The starting design is a 112-residue nanobody that sits against a largely helical surface of a Brevundimonas sigma factor. All structures here are computed, so every binding outcome is a prediction rather than a measurement.

Target: MIQTFARTVLGFMDGQVSTLQRIRPPVTAMGGEHDRLIEAVALRRDREAFARLFEHFAPRLKAYLMKAGAPAGAAEDFAQDAMLTVWRKAELFDSSKARAATWIFTIAR

Starting design: EVQLVESGGGLVQAGGSLRLSCVASGITISNGPLAWYRQPPGNERDWVATIIGSSTFYADSVKGRFTVSRDNAKNTLYLQMNSLEPEDTATYYCWDIERNIWGQGTLVTVSS

The predicted pose of the binder on its target:
């Protein structure tokens, strides 16, 4: 699932078919909750919203990085760095261009 | 003007307990997510714990032994460390994530 999602993101980042991106509204319903949490962080520095993002994404990022070959400690540290970037740069998130999961996993790359 | 000052480090025997404090001045500590990191001798900094609002998160290596907490009235972040092991020997740092300000660190040495 994560690798399939990453391939979709890479096609999206090619920028060749931006119109198709606008015709994918149903998928954003699940990402819409996380999208709204990032927006709350961006607009209000909402700590509870950030805690929800952290709780959901930090362990998923760690697991992804371990599957890619990182030792558990290093994967843990990288997941933390990615989440800190989300906190600091939440205003750069644009829900019209990417879902929260796509954006957050791109930061972790 | 703005600074974080850790204290409470020292020498402790394995199995012992220690409480670290991180006092903020020039800023209100409750305004941002806060973290504890540690740097073992000769190694890079490792994440220890993060507190975000009322939610706490821990590295697997310290889960169940360490507790992070915040006292907003005292503008202080705490780390309670129980069941200490020699592997916990490190300089411990608090970090105000939003402002990217680190304290100077406090050394914890756990003897076997």
């Amino acid at each position: 699932m994560i690798q399939t999602f990453a391939r979709t993101v890479l096609g999206f980042m090619d920028g060749q078919v931006s119109t198709l991106q606008r015709i994918r509204p149903p998928v954003t319903a699940m990402g819409g909750e996380h999208d709204r949490l990032i927006e709350a962080v961006a607009l209000r520095r909402d700590r509870e919203a950030f805690a929800r993002l952290f709780e959901h994404f930090a362990p998923r990022l760690k697991a992804y990085l371990m599957k890619a070959g990182a030792p558990a400690g290093a994967a843990e540290d990288f997941a933390q760095d990615a989440m800190l970037t989300v906190w600091r740069k939440a205003e750069l998130f644009d829900s019209s261009k990417a879902r929260a999961a796509t954006w957050i996993f791109t930061i972790a790359r | 003007e703005v600074q974080l000052v850790e204290s409470g480090g020292g020498l402790v025997q394995a199995g012992g307990s220690l409480r670290l404090s991180c006092v903020a001045s020039g800023i209100t500590i409750s305004n941002g997510p806060l973290a504890w990191y540690r740097q073992p001798p000769g190694n890079e900094r490792d994440w220890v714990a993060t507190i975000i609002g009322s939610s706490t998160f821990y590295a697997d290596s310290v889960k169940g032994r360490f507790t992070v907490s915040r006292d907003n009235a005292k503008n202080t972040l705490y780390l309670q460390m129980n069941s200490l092991e020699p592997e916990d020997t490190a300089t411990y740092y608090c970090w105000d994530i939003e402002r990217n300000i680190w304290g100077q660190g406090t050394l914890v040495t756990v003897s076997s």

Numbering runs sequentially along each chain. The binder's CDR1 meets target Arg47, Phe50 and Trp87, CDR2 covers the helix from target Arg47 to Glu55, and CDR3 reaches target Arg45, Leu84, Trp87 and Arg88. In the framework, Trp47 rests against target Glu76 and Gln80, and Asp60 forms a salt bridge with target Lys62. All mutations are in the binder.

## Design 1: Asn31 and Pro33

The first mutations are Asn31 to Thr and Pro33 to Val. Asn31 has a backbone hydrogen bond with target Arg47, and Pro33 lies against target Phe50 and Trp87. Predicted affinity stands above that of the starting design, and both are kept. The same contacts persist. Valine may fit the aromatic pair better, but neither mutation is tested alone.

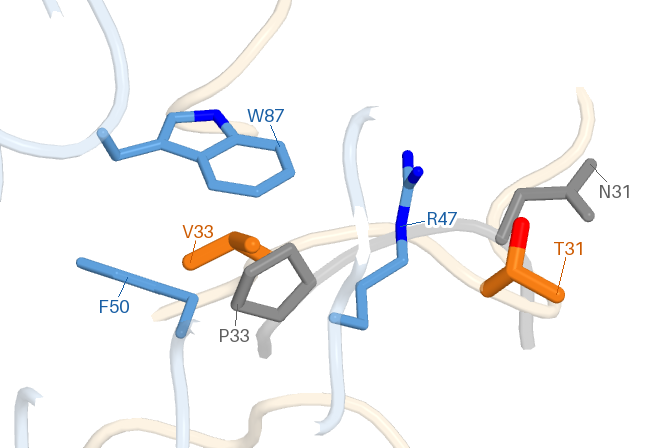
Asn31 to Thr and Pro33 to Val, with old side chains gray, new ones orange, and target Arg47, Phe50 and Trp87 blue. Only one of the repeated predictions is pictured each time, with dashes for its possible hydrogen bonds; the text follows the consensus of the predictions, so the two can differ.

## Design 2: Ile97 and Glu98

Ile97 to Pro and Glu98 to Asp alter CDR3. Ile97 contacts target Leu84 and Arg88, while Glu98 lies against target Trp87 and now pairs with Arg47. Against the running best, these mutations are predicted to make a poorer binder. Pro97 retains both neighbors, while Asp98 hydrogen-bonds to target Trp87 and pairs with Arg45 instead. The shorter acid or stiffer backbone could be responsible.

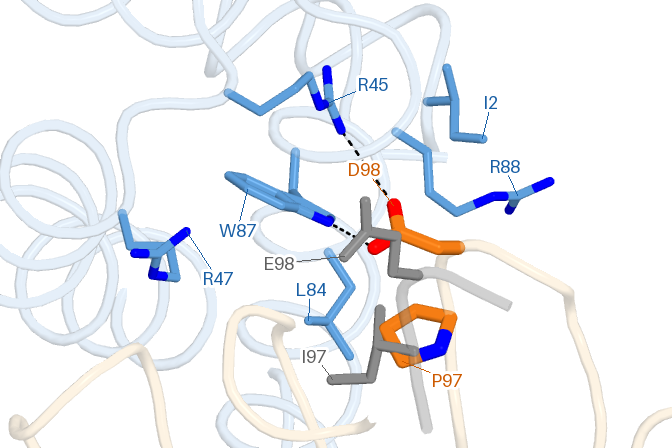
Ile97 to Pro and Glu98 to Asp, with target Arg45, Arg47, Leu84, Trp87 and Arg88.

## Design 3: Gly32

Gly32 to Tyr adds a ring where CDR1 only grazes target Arg47. Relative to the running best, predicted binding deteriorates. Tyrosine gains no real contact, and binder Thr50 loses its packing against target Phe54, suggesting a shift in how the binder sits.

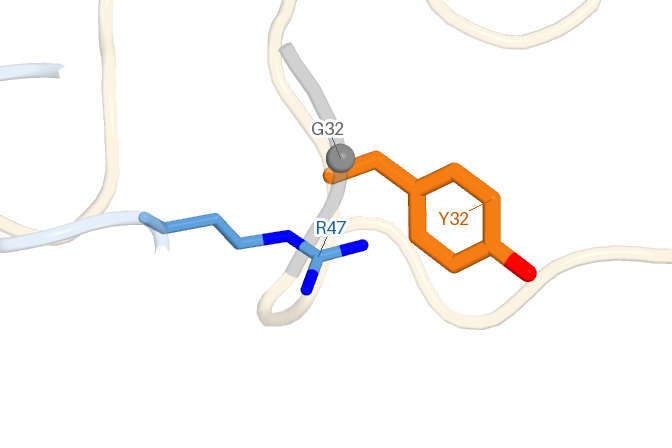
Gly32 to Tyr, beside target Arg47.

## Design 4: Ile52 and Ala59

Ile52 to Leu accompanies Ala59 to Leu in CDR2. Ile52 nestles among target Arg47, Phe50, Ala51 and Phe54, whereas Ala59 scarcely reaches target Glu76. When both enter the running best, modelled binding is greatly weakened. No reliable pose emerges, and the two effects cannot be separated.

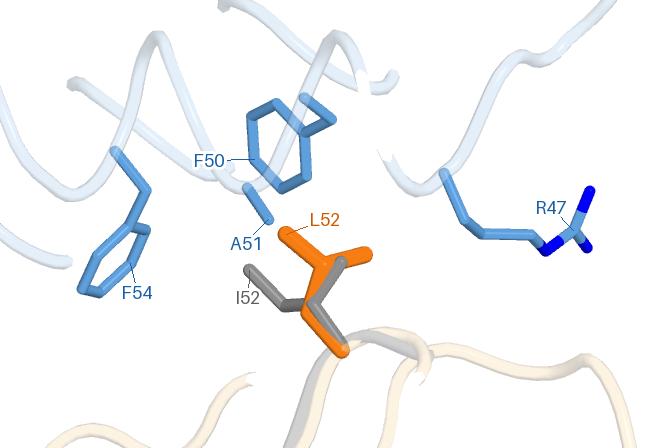
Ile52 to Leu, overlaid on the earlier pose, with target Arg47, Phe50, Ala51 and Phe54.

## Design 5: Ile52

Ile52 to Trp enlarges the side chain lying against target Phe50 and Phe54. Carrying it, the binder is expected to interact far more weakly than the running best. Its placement is uncertain, but the indole is plausibly too large for this site.

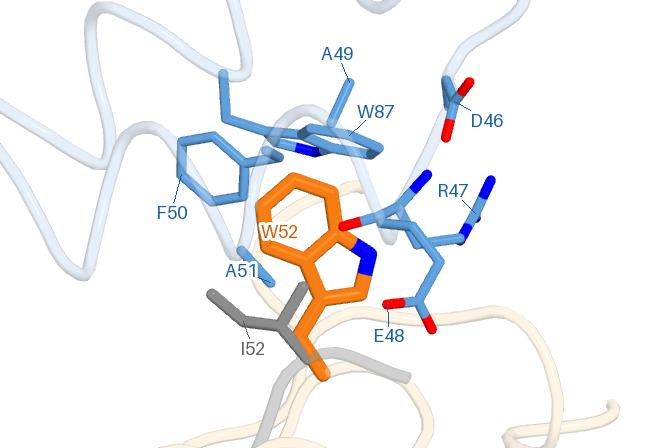
Ile52 to Trp, overlaid on the earlier pose, with target Asp46 through Ala51 and Trp87.

## Design 6: Glu98

Glu98 to Tyr replaces the acid that pairs with target Arg47 and rests against Trp87. The result is probably a much weaker binder than the running best, as modelled. There is no dependable pose to inspect. Losing the charge may matter, since the design with aspartate here suffers less.

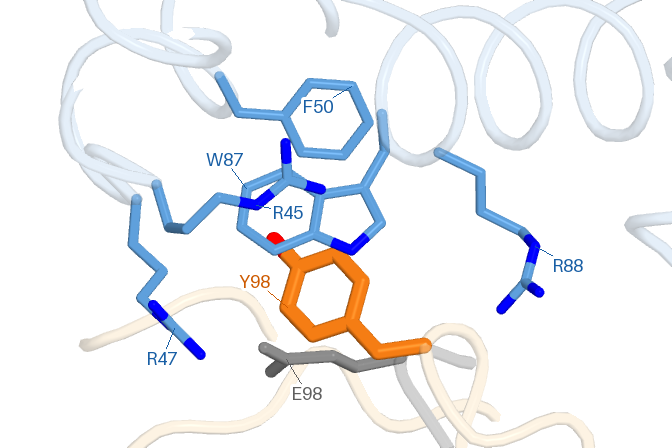
Glu98 to Tyr, overlaid on the earlier pose, with target Arg45, Arg47 and Trp87.

## Design 7: Phe57

Phe57 to Val changes a CDR2 residue lying across target Ala51, Phe54 and Glu55. Predicted affinity stands far below that of the running best. The binder cannot be placed with confidence, and valine likely covers too little of this helix.

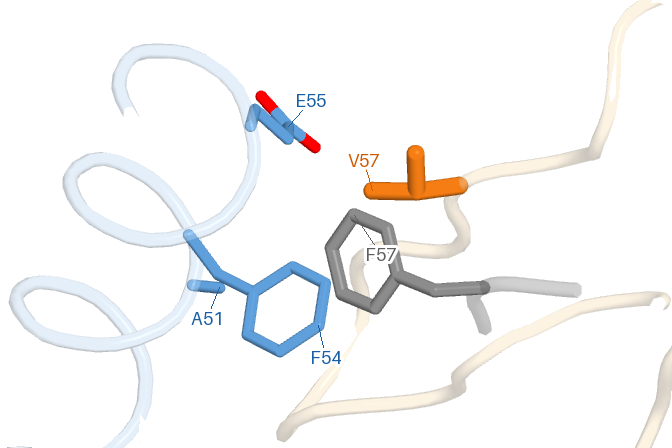
Phe57 to Val, with target Ala51, Phe54 and Glu55.

## Design 8: Thr50 and Ser54

Thr50 to Val and Ser54 to Thr alter CDR2, where Thr50 rests on target Phe54 and Ser54 brushes target Glu48. Against the running best, the pair is predicted to give a poorer binder. Val50 keeps the packing and Thr54 gains hydrogen bonds to target Glu48, so the contacts do not explain the decline.

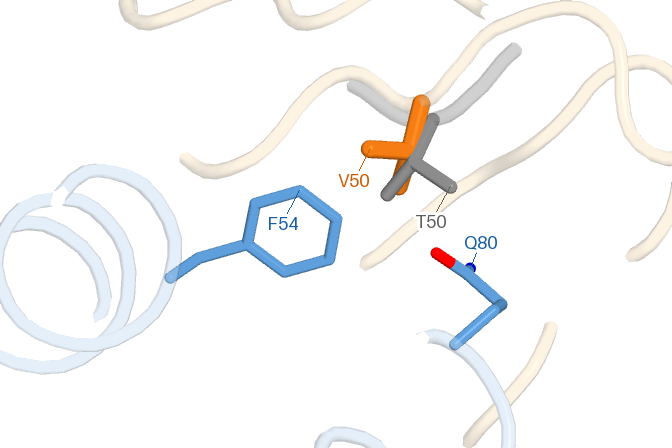
Thr50 to Val, with target Phe54 and Gln80.

## Design 9: Trp95

Trp95 to Tyr changes the CDR3 ring that leans on target Leu84. Predicted binding improves on the running best, and the mutation is carried forward. Tyr95 trades that packing for a hydrogen bond to target Arg88, while binder Tyr37, Trp47 and Thr50 each gain a hydrogen bond to target Gln80. The smaller ring may let this face settle around the glutamine.

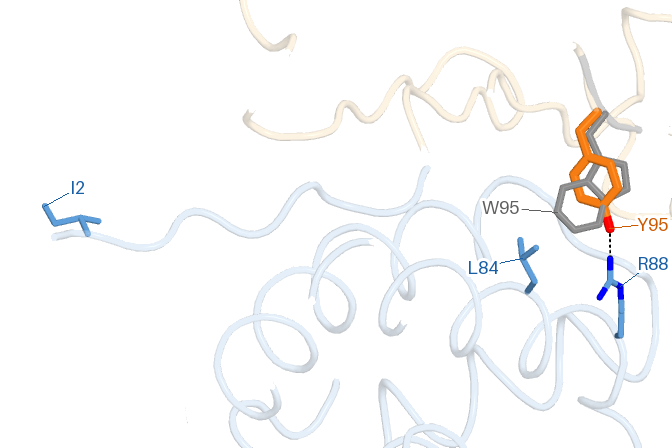
Trp95 to Tyr, with target Ile2, Leu84 and Arg88.

## Design 10: Tyr95

Tyr95 to Asp substitutes an acid for the new partner of target Arg88. When it is introduced into the running best, computed binding is sharply weakened. No reliable pose results. Although its charge complements arginine, aspartate probably lacks the reach and bulk of a ring.

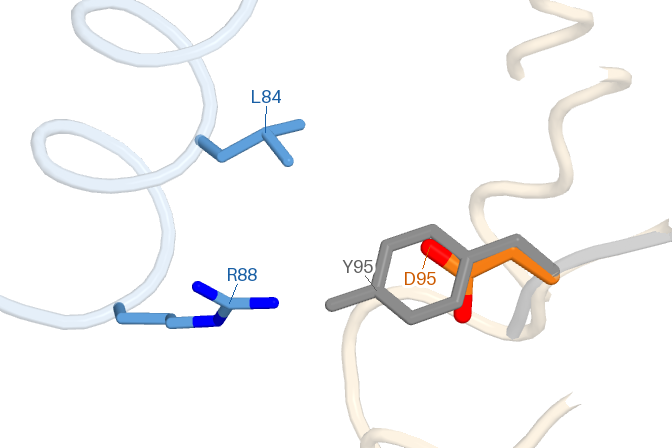
Tyr95 to Asp, overlaid on the earlier pose, with target Leu84 and Arg88.

## Design 11: Thr50

Thr50 to Gln lengthens a residue that touches target Phe54 and hydrogen-bonds to Gln80. Carrying it, the binder forms a weaker predicted interaction than the running best. Gln50 keeps both contacts and binder Ser54 gains hydrogen bonds to target Glu48, but binder Trp47 loses its bond to target Gln80. The longer side chain may disturb that network.

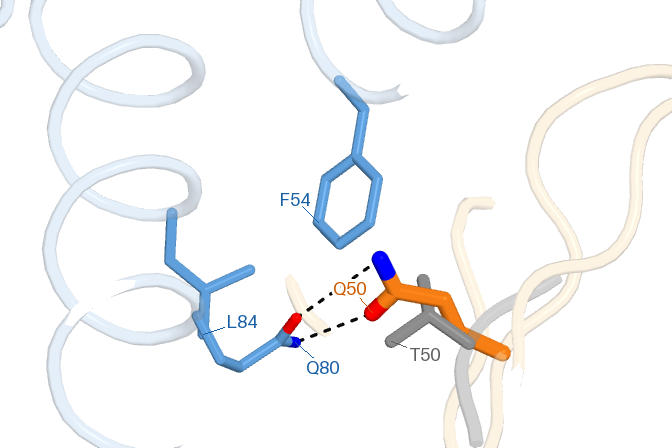
Thr50 to Gln, with target Phe54, Gln80 and Leu84.

## Design 12: Phe57

Phe57 to Tyr adds a hydroxyl to the ring covering target Ala51, Phe54 and Glu55. This design is expected to be a far weaker binder than the running best. Tyr57 hydrogen-bonds to the backbone of target Ala51, but binder Tyr37 and Thr50 lose their bonds to target Gln80. Accommodating the hydroxyl may pull the interface out of register.

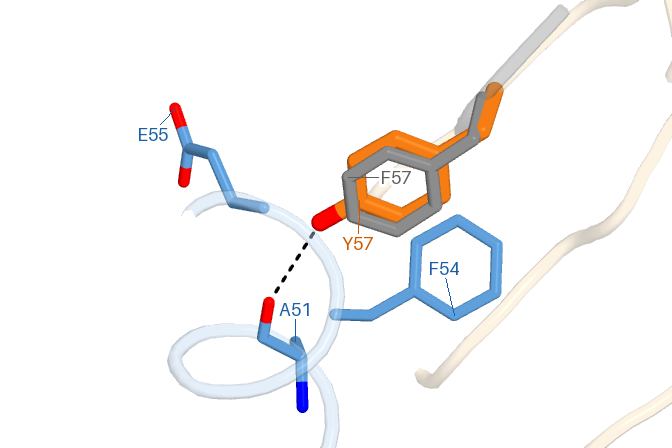
Phe57 to Tyr, with target Ala51, Phe54 and Glu55.

## Design 13: Ser55

Ser55 to Arg puts a charge where CDR2 skims target Ala51. Modelled affinity stands below that of the running best. Arg55 forms salt bridges with target Glu48 and Glu55 but approaches target Arg52. It also takes over the contact with target Ala51 from binder Phe57. Repulsion and displaced packing may outweigh the bridges.

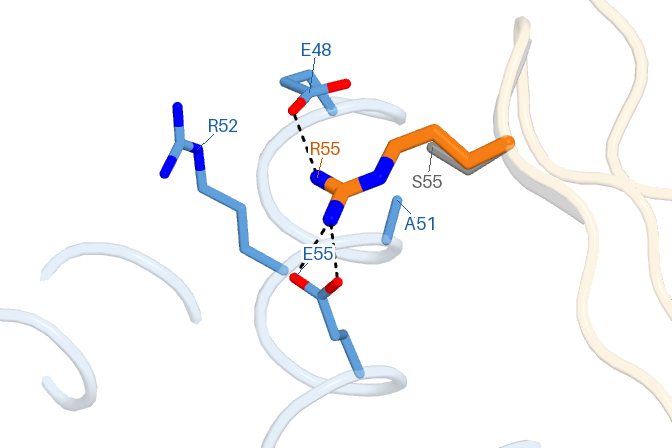
Ser55 to Arg, with target Glu48, Ala51, Arg52 and Glu55.

## Design 14: Gly32

Gly32 to His changes the CDR1 position at the fringe of target Arg47. Against the running best, it is predicted to make a better binder, and it is kept. His32 itself hardly makes contact, but binder Thr31 now packs against target Arg47. The benefit may be indirect, through a loop adjustment that the larger tyrosine does not produce.

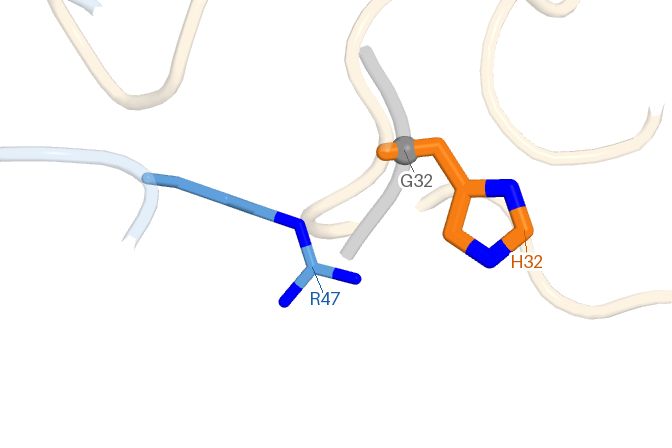
Gly32 to His, beside target Arg47.

## Design 15: Phe57

Phe57 to Leu swaps the ring over target Ala51, Phe54 and Glu55 for an aliphatic group. Relative to the running best, predicted binding deteriorates severely. The pose is unresolved, but hydrophobicity alone seems insufficient here.

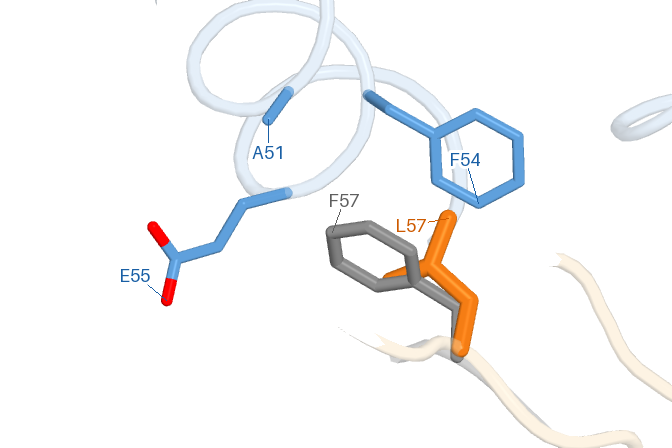
Phe57 to Leu, overlaid on the earlier pose, with target Ala51, Phe54 and Glu55.

## Design 16: Ile52 and Ser55

Ile52 to Met comes with Ser55 to Tyr. Ile52 occupies the patch around target Phe50 and Phe54, and Ser55 only just meets target Ala51. With both in the running best, computed binding is greatly weakened, leaving no trustworthy pose. Losing isoleucine's branched shape would fit the other results at 52, though tyrosine may contribute.

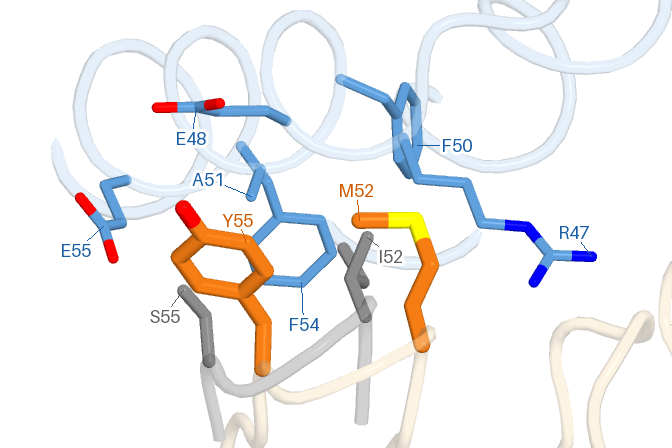
Ile52 to Met and Ser55 to Tyr, with target Arg47, Glu48, Phe50, Ala51, Phe54 and Glu55.

## Design 17: Phe57

Phe57 to His changes the ring against target Ala51, Phe54 and Glu55 to a smaller, polar one. The predicted interaction is far weaker than that of the running best. No convincing placement emerges, and the site appears to need a ring that is also nonpolar.

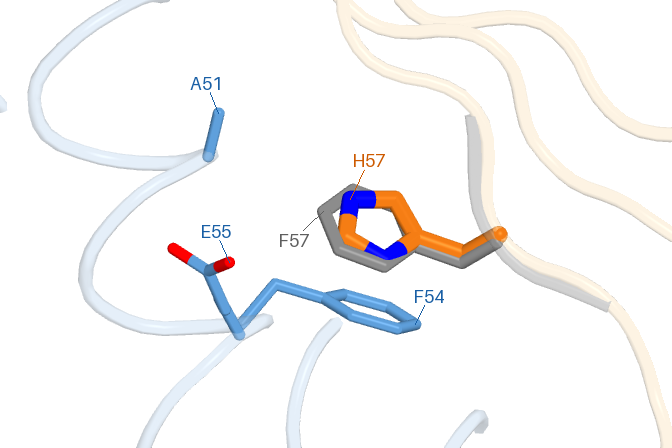
Phe57 to His, overlaid on the earlier pose, with target Ala51, Phe54 and Glu55.

## Design 18: Ser55 and Ala59

Ser55 to Ala and Ala59 to Ser change residues that lightly brush target Ala51 and Glu76, respectively. Carrying both, the binder is expected to bind about as well as the running best, and neither is kept. Ala55 stays peripheral, while Ser59 gains a hydrogen bond to target Glu76, perhaps offset by competition from water.

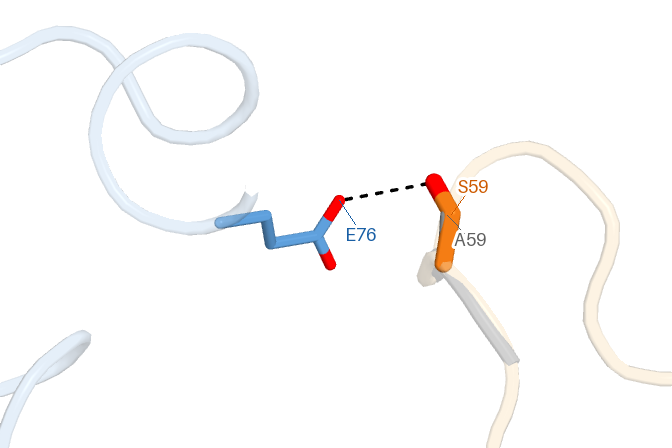
Ala59 to Ser, beside target Glu76.

## The final design

Design 14 is the best overall, combining Asn31 to Thr, Gly32 to His, Pro33 to Val and Trp95 to Tyr. Its predicted binding is far better than that of the start, and its interface is modelled with confidence.

Final design: EVQLVESGGGLVQAGGSLRLSCVASGITISTHVLAWYRQPPGNERDWVATIIGSSTFYADSVKGRFTVSRDNAKNTLYLQMNSLEPEDTATYYCYDIERNIWGQGTLVTVSS

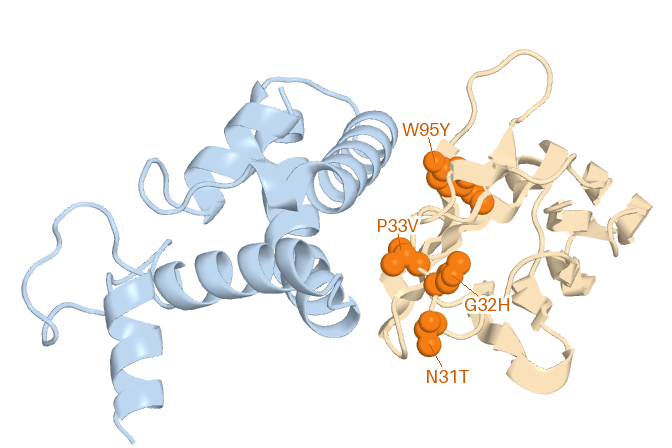
The final complex, with the target pale blue, the binder pale orange and side chains that differ from the start as orange spheres.

The predictions favor closely fitted nonpolar packing on the target helix bearing Phe50 and Phe54, supplied by binder Ile52 and Phe57. Every design that changes either fares far worse, although only tryptophan is tested alone at 52. They also favor a hydrogen-bond network from binder Tyr37, Trp47 and Thr50 to target Gln80, with binder Tyr95 reaching target Arg88.

Around target Arg47, Phe50 and Trp87, the preferred binder residues are Thr31, His32, Val33 and an acidic Glu98. Binder Ile97 against target Leu84 and Asp60 beside target Lys62 complete the interface, though neither is tested alone.

On these predictions, avoid reshaping 52 or 57, lengthening 50, placing aspartate at 95, or putting tyrosine at 32 or 98, and keep 55 and 59 small. Added polar contacts to target Glu48, Glu55 or Glu76 bring no predicted gain in these designs, so preserving the central packing and the network around target Gln80 comes first.